Mutating an antibody against 6-carboxy-5,6,7,8-tetrahydropterin synthase

The target was 6-carboxy-5,6,7,8-tetrahydropterin synthase, a bacterial enzyme. The site, approached by an antibody Fv, was a patch of helices and loops where hydrophobic side chains lay among charged and polar ones. All structures and binding effects described here came from computation, not from measurement.

Target sequence: MEIYKDFSFDSAHFLPHVPEGHKCKNMHGHTYRLRVFVKGERHPHLGWIMDFKELKDIINPLIDQLDHKLINDIKGLENPTAENITVWIWDNIKPLLSNLSKIELYETPTTGVIYNGE

Starting antibody: VH: EVQLLESGGGLVQPGGSLRLSCAASGFTFDDYAMSWVRQAPGKGLEWVSSINGYGYNTYYADSVKGRFTISRDNSKNTLYLQMNSLRAEDTAVYYCARGLVHFRLWNVGFGVWGQGTTVTVSS VL: QAVLTQPASLSASPGASASLTCTLRSGFKVSEYAIYWYQQKPGSPPQYLLRYYSDSSKQQGSGVPSRFSGSKDASANAGILLISGLQSEDEADYYCMIEFNGVHVFGGGTKLTVL

Predicted structure:
Amino acid sequence: MEIYKDFSFDSAHFLPHVPEGHKCKNMHGHTYRLRVFVKGERHPHLGWIMDFKELKDIINPLIDQLDHKLINDIKGLENPTAENITVWIWDNIKPLLSNLSKIELYETPTTGVIYNGE
Amino acid sequence: EVQLLESGGGLVQPGGSLRLSCAASGFTFDDYAMSWVRQAPGKGLEWVSSINGYGYNTYYADSVKGRFTISRDNSKNTLYLQMNSLRAEDTAVYYCARGLVHFRLWNVGFGVWGQGTTVTVSS
Amino acid sequence: QAVLTQPASLSASPGASASLTCTLRSGFKVSEYAIYWYQQKPGSPPQYLLRYYSDSSKQQGSGVPSRFSGSKDASANAGILLISGLQSEDEADYYCMIEFNGVHVFGGGTKLTVL
Repeated sequence: MEIYKDFSFDSAHFLPHVPEGHKCKNMHGHTYRLRVFVKGERHPHLGWIMDFKELKDIINPLIDQLDHKLINDIKGLENPTAENITVWIWDNIKPLLSNLSKIELYETPTTGVIYNGE
Repeated sequence: EVQLLESGGGLVQPGGSLRLSCAASGFTFDDYAMSWVRQAPGKGLEWVSSINGYGYNTYYADSVKGRFTISRDNSKNTLYLQMNSLRAEDTAVYYCARGLVHFRLWNVGFGVWGQGTTVTVSS
Repeated sequence: QAVLTQPASLSASPGASASLTCTLRSGFKVSEYAIYWYQQKPGSPPQYLLRYYSDSSKQQGSGVPSRFSGSKDASANAGILLISGLQSEDEADYYCMIEFNGVHVFGGGTKLTVL
């Protein structure tokens, strides 16, 4: 059984390695949506896989690092493609949340990255 | 200041029982997972058991499953290890350890360690 | 077989560097695990040093000098603890650890001697 929680953050970025004249080379912003999936079995007494408040408490410090920030200023995200941001998010959650099974990061309502650590 | 103080160690014969305690202070006890880690004389570290902050999720090393029971009393800020059917290979210093992270659901690392209590199982 | 393998001993000179390895058994990929490192001096409990998952996801223990650092060697399937600028007080036992499915597994430990 998997559970999930959605998060959002508003961030600016630019892509320094795209060709000169490409619009993404200029600073621009997105409202990102992050979906975090946790896989497990229901606790026989509590009836849940985990408390959603505890999941929120793990993820919110990462959201705070991204929200209303220029992502390029974050160490390890100097080239902040959606793919690189997704891997960075995974790498910072997985050590704290061993049951993390998948994340989805949407740059727009119709475009996103799906990542499961592979 | 965060402190963990183990007690209840001693000499016991094979097949006997012993209950270890760990008194915790200096932090919100029920916000952290707690663990027991042991070290046999002249040997390395071995994780024994962990319990989440709620007290419902318990985890055991294969070497102790069915013989040891971890528990906690959050009203007394105390962690316990009930050890039954003791064997010579259970002889060790037993450390109480707190998780690294302010997180209730499971243990993440071992951030704070007690000074240990010695269990000797000898025939 | 042991999940984590560490060399039993290592010697290095003061001011030099020591590279302590923690090799995962076949079936465990080092890229998938956070590697925890602990120091233990004689007569004392272990102390947390650091955790390394990736260059973007690592954590230094409180009061642990920056000359202690973690890394991974994917080709050797190993976690690495690097201690630079070795001091006499770095003489200790060093343990690596990983967690999976609520289970915690230590390596056998490496005794570091500073000569």

Residues are numbered sequentially along each chain, not by an antibody scheme. In the starting model, heavy-chain CDR-H3 covered target Met50, Glu54, Ile58, Leu96 and Leu97, while CDR-H2 met the loop around target His45. Light-chain CDR-L2 lay along the target helix from Trp90 to Pro95. Each variant was compared with its parent, the best design up to that point.

The first variant combined heavy-chain Tyr56→Asp and Trp106→Ile with light-chain Ser57→Thr. The tyrosine had rested against target His43, His45 and Leu46, hydrogen bonding to His45. The tryptophan had touched target Met50 and Leu97 and bonded to the Leu96 backbone, while the serine had met target Asp91 and Asn92. The set was predicted to impair binding and was dropped. It could not be placed reliably on the target, and no single mutation could be blamed.

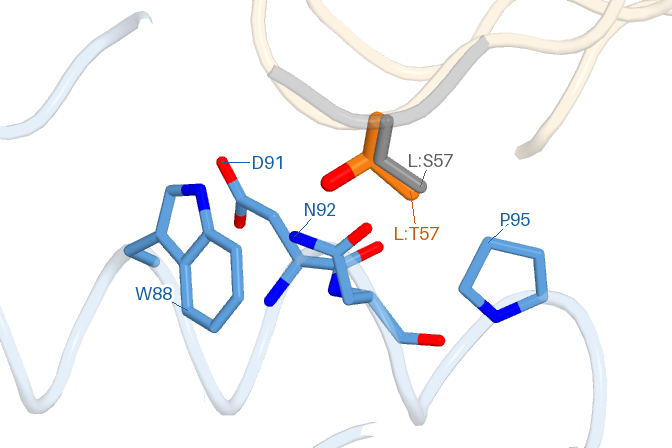
Light-chain Ser57→Thr, overlaid on the parent's pose near target Asp91 and Asn92, with the old side chain gray, the new one orange and target residues blue. Throughout, dashed lines are the polar contacts of just the one model drawn; the text follows the consensus of the predictions, so the two can differ.

Next, heavy-chain Trp106→Tyr came with light-chain Ala34→Ile and Ser56→Met. Beyond the tryptophan's contacts, the alanine had sat against target Pro95, and the serine's backbone had hydrogen bonded to target Asn92. Together they were predicted to destabilize the complex. The modelled arrangement was too uncertain to show why.

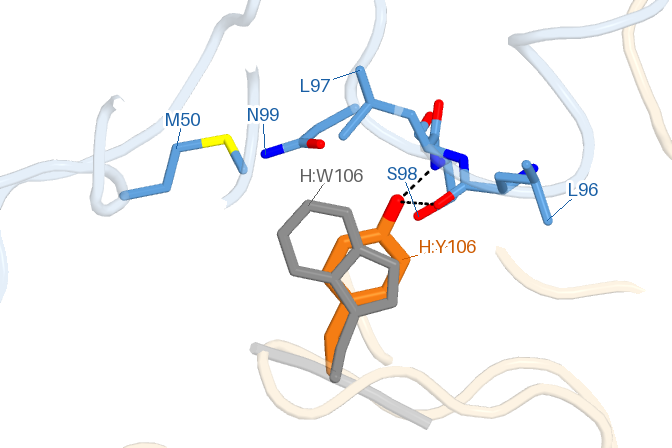
Heavy-chain Trp106→Tyr beside target Met50, Leu96 and Leu97.

Light-chain Ser57→Asn was then tried alone. The serine had nestled against target Asp91 and Asn92, with a hydrogen bond to the Asp91 backbone. This mutation was predicted to be damaging. No dependable binding geometry emerged, but the longer amide may have fitted poorly where a small hydroxyl had approached the helix.

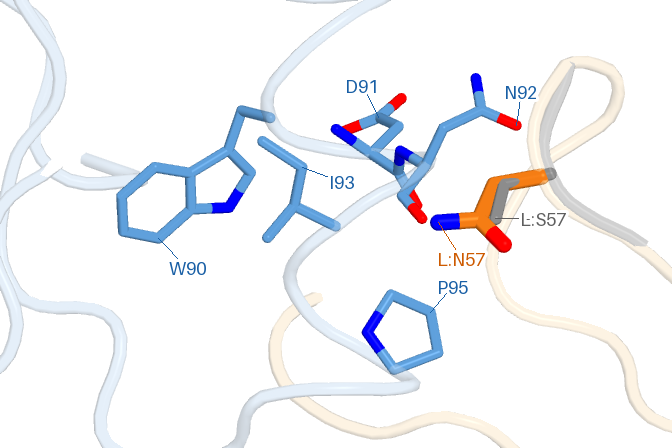
Light-chain Ser57→Asn, overlaid on the parent's pose near target Asp91 and Asn92.

Heavy-chain Trp106→Phe changed only the ring that had lain on target Met50 and Leu97 and bonded to the Leu96 backbone. It was predicted to diminish binding. The new contacts could not be established, though an aromatic ring evidently was not enough to stand in for tryptophan.

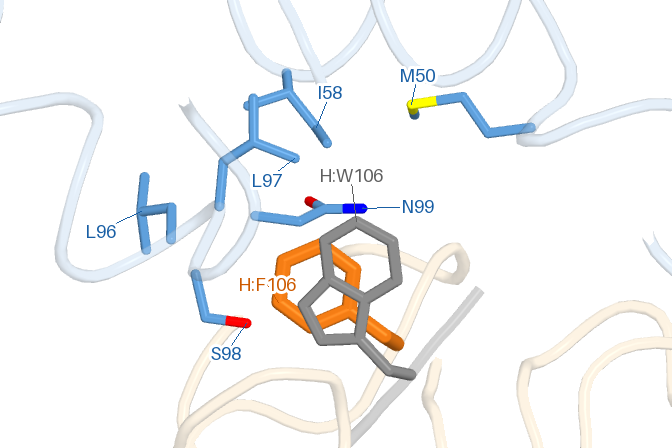
Heavy-chain Trp106→Phe among target Met50, Ile58, Leu96 and Leu97.

Light-chain Arg51→Thr and Ser57→Thr replaced a framework arginine that had leaned on target Pro95 and the serine bonded to target Asp91. The pair was predicted to impair binding, so the starting design remained the parent. No trustworthy pose was available to explain this, although every variant that altered light-chain Ser57 had fared worse.

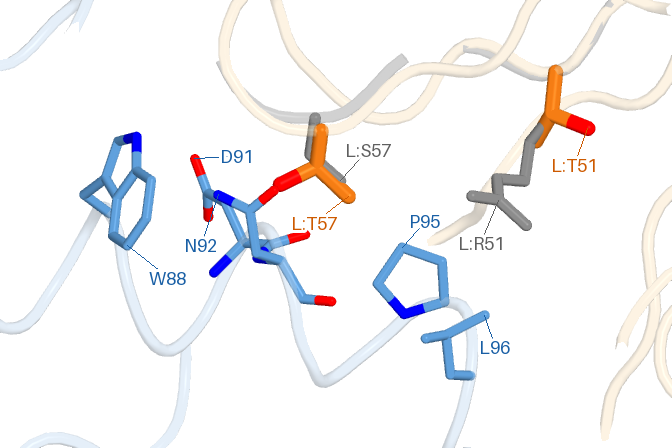
Light-chain Arg51→Thr and Ser57→Thr, overlaid on the parent's pose near target Asp91, Asn92 and Pro95.

Heavy-chain Trp106→Met put an unbranched side chain where the indole had met target Met50, Leu96 and Leu97. This was predicted to improve binding, and the variant became the parent. Methionine only grazed target Leu96, Leu97 and Ser98, so the tryptophan's hydrogen bond appeared dispensable. These sparse contacts did not explain the gain, but a flexible hydrophobic chain may have settled beside the target loop more easily than a rigid ring.

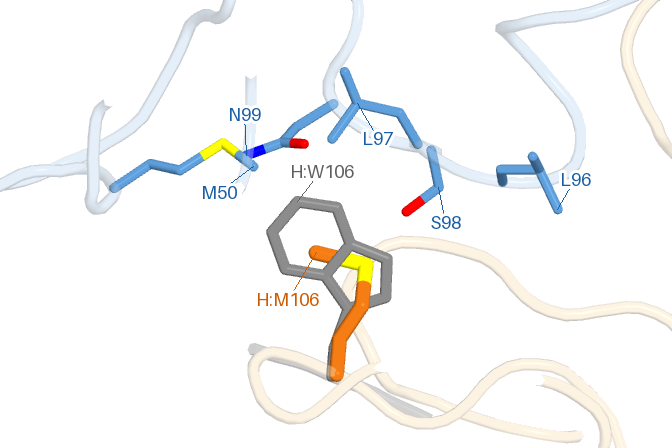
Heavy-chain Trp106→Met near target Leu96, Leu97 and Ser98.

Heavy-chain Val101→Tyr and Leu105→Tyr followed. The valine had just reached target Leu96, and the leucine had rested on target Met50 and Glu54. Predicted to stabilize the complex, the pair was carried forward. Heavy-chain Tyr101 pressed against target Leu96, while Tyr105 kept the leucine's contacts and hydrogen bonded to target Asn99 and, through its backbone, Glu54. The backbone of heavy-chain Arg104 also bonded to target Glu54, though heavy-chain Asn57 lost its bond to target His43. Tyrosine plausibly suited position 105 by offering both a nonpolar face and a polar tip, but this variant could not separate the two mutations.

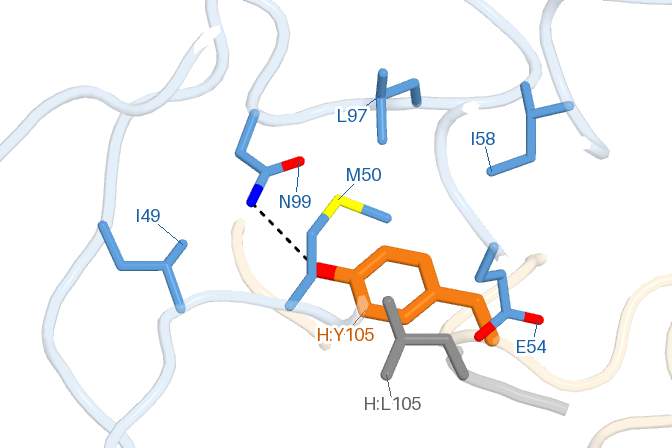
Heavy-chain Leu105→Tyr with target Met50, Glu54 and Asn99.

Light-chain Phe100→Glu altered a CDR-L3 residue that had made no consistent contact with the target. It was predicted to be tolerated, with little change either way, and the parent stayed. The glutamate brushed target Ser98. Light-chain Tyr36 gained a hydrogen bond to the target Pro95 backbone, and the backbone of light-chain Asn101 gained one to target Ser98. Such bonds may only have repaid the cost of displacing water.

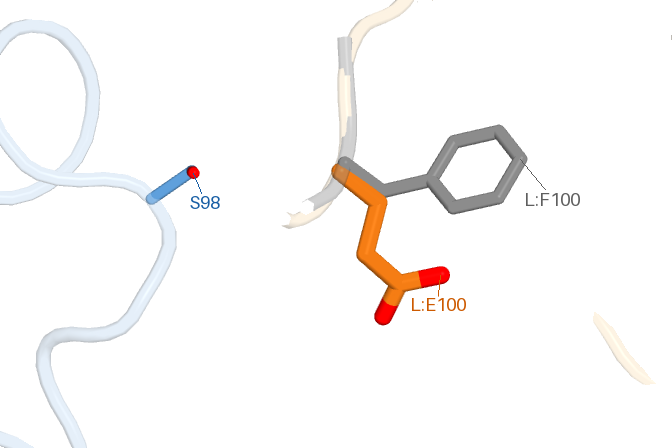
Light-chain Phe100→Glu beside target Ser98.

Heavy-chain Tyr101→Phe was paired with light-chain Ser56→Gly. In this parent, the tyrosine had lain against target Leu96 and the serine had skimmed target Trp88, Asp91 and Asn92. The combination was predicted to be severely damaging and was set aside. Phenylalanine kept the Leu96 contact, glycine retained only a faint touch on Asn92, and light-chain Ala34 lost its packing against target Pro95. Glycine may have loosened CDR-L2, although the missing tyrosine hydroxyl could also have mattered.

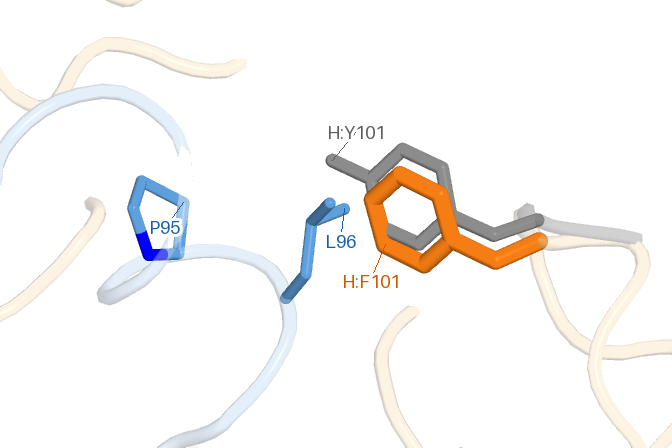
Heavy-chain Tyr101→Phe near target Pro95 and Leu96.

Another variant joined heavy-chain His102→Lys to light-chain Tyr53→Phe and Phe100→Glu. Of the old residues, only the tyrosine had steadily engaged the target, lying across Trp90, Asp91, Lys94 and Pro95 and hydrogen bonding to Trp90. The trio was predicted to boost binding and became the parent. Light-chain Phe53 kept the packing without the bond, and heavy-chain Lys102 found no lasting partner. The glutamate again grazed target Ser98, and the bonds from light-chain Tyr36 and Asn101 returned. Heavy-chain Tyr54 took over from Tyr105 in packing against target Glu54. Since the glutamate alone had been neutral, the gain probably involved the other mutations or their combination with it.

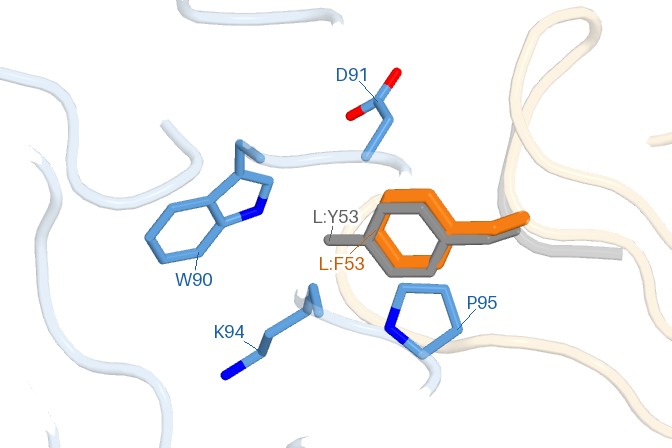
Light-chain Tyr53→Phe with target Trp90, Asp91, Lys94 and Pro95.

Light-chain Ser56→Thr added a methyl group to a residue whose backbone had bonded to target Asn92. The mutation was predicted to be roughly neutral and was not kept. Threonine leaned on target Gly76 and Trp88 instead, perhaps an even trade.

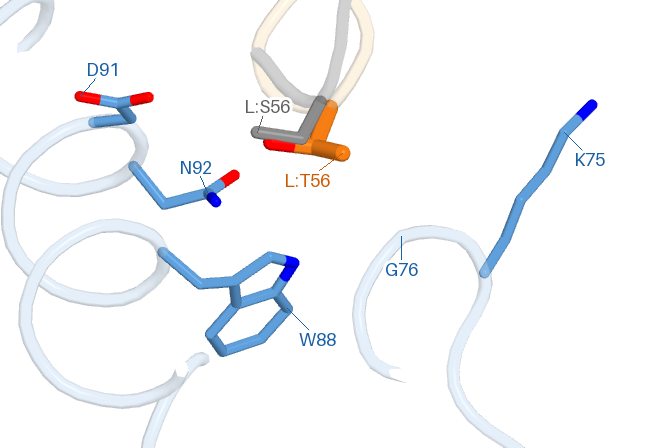
Light-chain Ser56→Thr near target Gly76, Trp88 and Asn92.

Heavy-chain Val108→Ala then came with light-chain Arg51→Tyr and Ser56→Glu. The old residues had contacted target Leu96, Pro95 and Asn92, respectively. This set was predicted to destabilize the complex greatly, leaving the parent in place. Alanine scarcely reached target Pro95 and Leu96, while tyrosine maintained the Pro95 contact. Glutamate kept the backbone bond and met target Gly76 and Trp88, and heavy-chain Tyr105 picked up target Ile49. Thinner cover over Leu96, or a new negative charge near target Asp91, might have outweighed the added contacts.

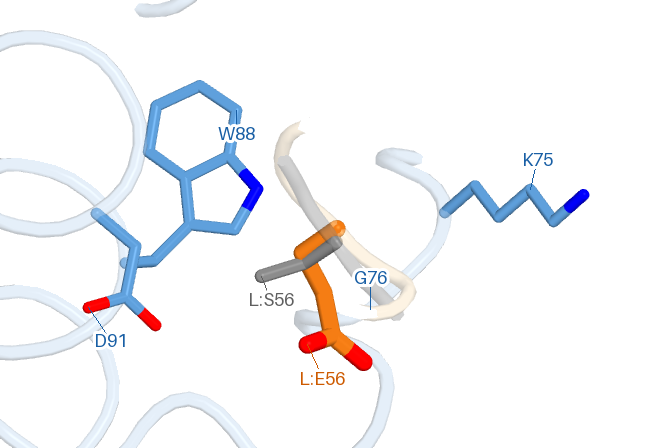
Light-chain Ser56→Glu near target Gly76, Trp88 and Asp91.

Light-chain Phe53→His exchanged the ring that had spanned target Trp90, Asp91, Lys94 and Pro95. It was predicted to diminish binding sharply and was discarded. The model settled on no convincing pose. As both tyrosine and phenylalanine had fitted here, histidine was probably too small or too polar for this face of the helix.

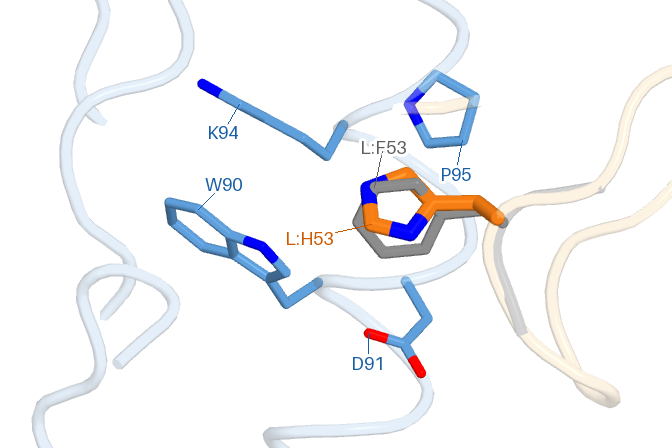
Light-chain Phe53→His, overlaid on the parent's pose near target Trp90, Lys94 and Pro95.

Heavy-chain Tyr101→Val restored the starting residue in place of a ring that had rested on target Leu96. The reversal was predicted to be advantageous and was kept. Valine made only glancing contact with Leu96, so the contacts did not explain the result. It did suggest that heavy-chain Leu105→Tyr had driven the earlier paired gain, although other residues had changed since.

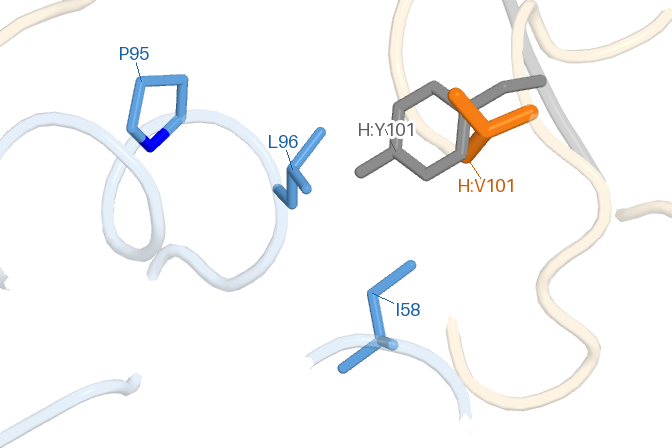
Heavy-chain Tyr101→Val near target Ile58, Pro95 and Leu96.

That variant was the best overall and was predicted to bind far better than the start. It carried heavy-chain His102→Lys, Leu105→Tyr and Trp106→Met with light-chain Tyr53→Phe and Phe100→Glu, and its interface was modelled with confidence.

Final antibody: VH: EVQLLESGGGLVQPGGSLRLSCAASGFTFDDYAMSWVRQAPGKGLEWVSSINGYGYNTYYADSVKGRFTISRDNSKNTLYLQMNSLRAEDTAVYYCARGLVKFRYMNVGFGVWGQGTTVTVSS VL: QAVLTQPASLSASPGASASLTCTLRSGFKVSEYAIYWYQQKPGSPPQYLLRYFSDSSKQQGSGVPSRFSGSKDASANAGILLISGLQSEDEADYYCMIEENGVHVFGGGTKLTVL

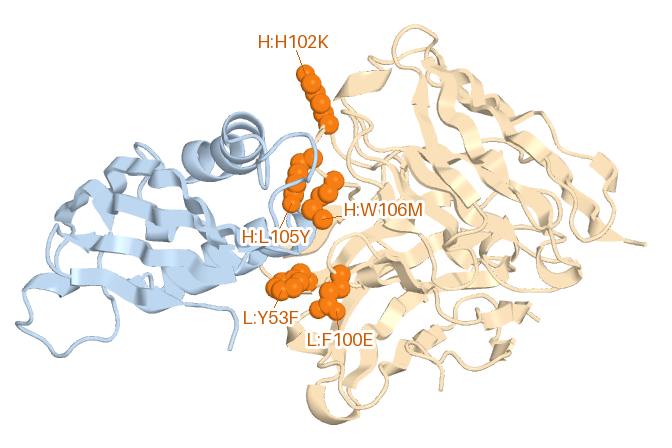
The whole final complex, with the target pale blue, the antibody pale orange and side chains that differ from the start as orange spheres.

For this target, the predictions favored hydrophobic cover over Met50, Ile58, Leu96 and Leu97. Heavy-chain Phe103 and Val108 supplied it alongside a flexible methionine at 106 and a tyrosine at 105 whose hydroxyl reached target Asn99. Heavy-chain Tyr54 bonded to target Asp51 and Glu54, and heavy-chain Tyr56 rested on target His45 and Leu46. Along the target helix ending near Pro95, the predictions favored a benzene-type ring at light-chain 53 and small hydroxyl-bearing residues nearby: serine at 54 and 57, and serine or threonine at 56.

The clearest things to avoid were histidine at light-chain 53, asparagine at light-chain 57 and phenylalanine at heavy-chain 106, and valine was preferred to tyrosine at heavy-chain 101. Glycine or glutamate at light-chain 56 and alanine at heavy-chain 108 were suspect, but appeared only in combinations. Overall, the predictions favored side chains of suitable shape and polarity over simply adding contacts or hydrogen bonds.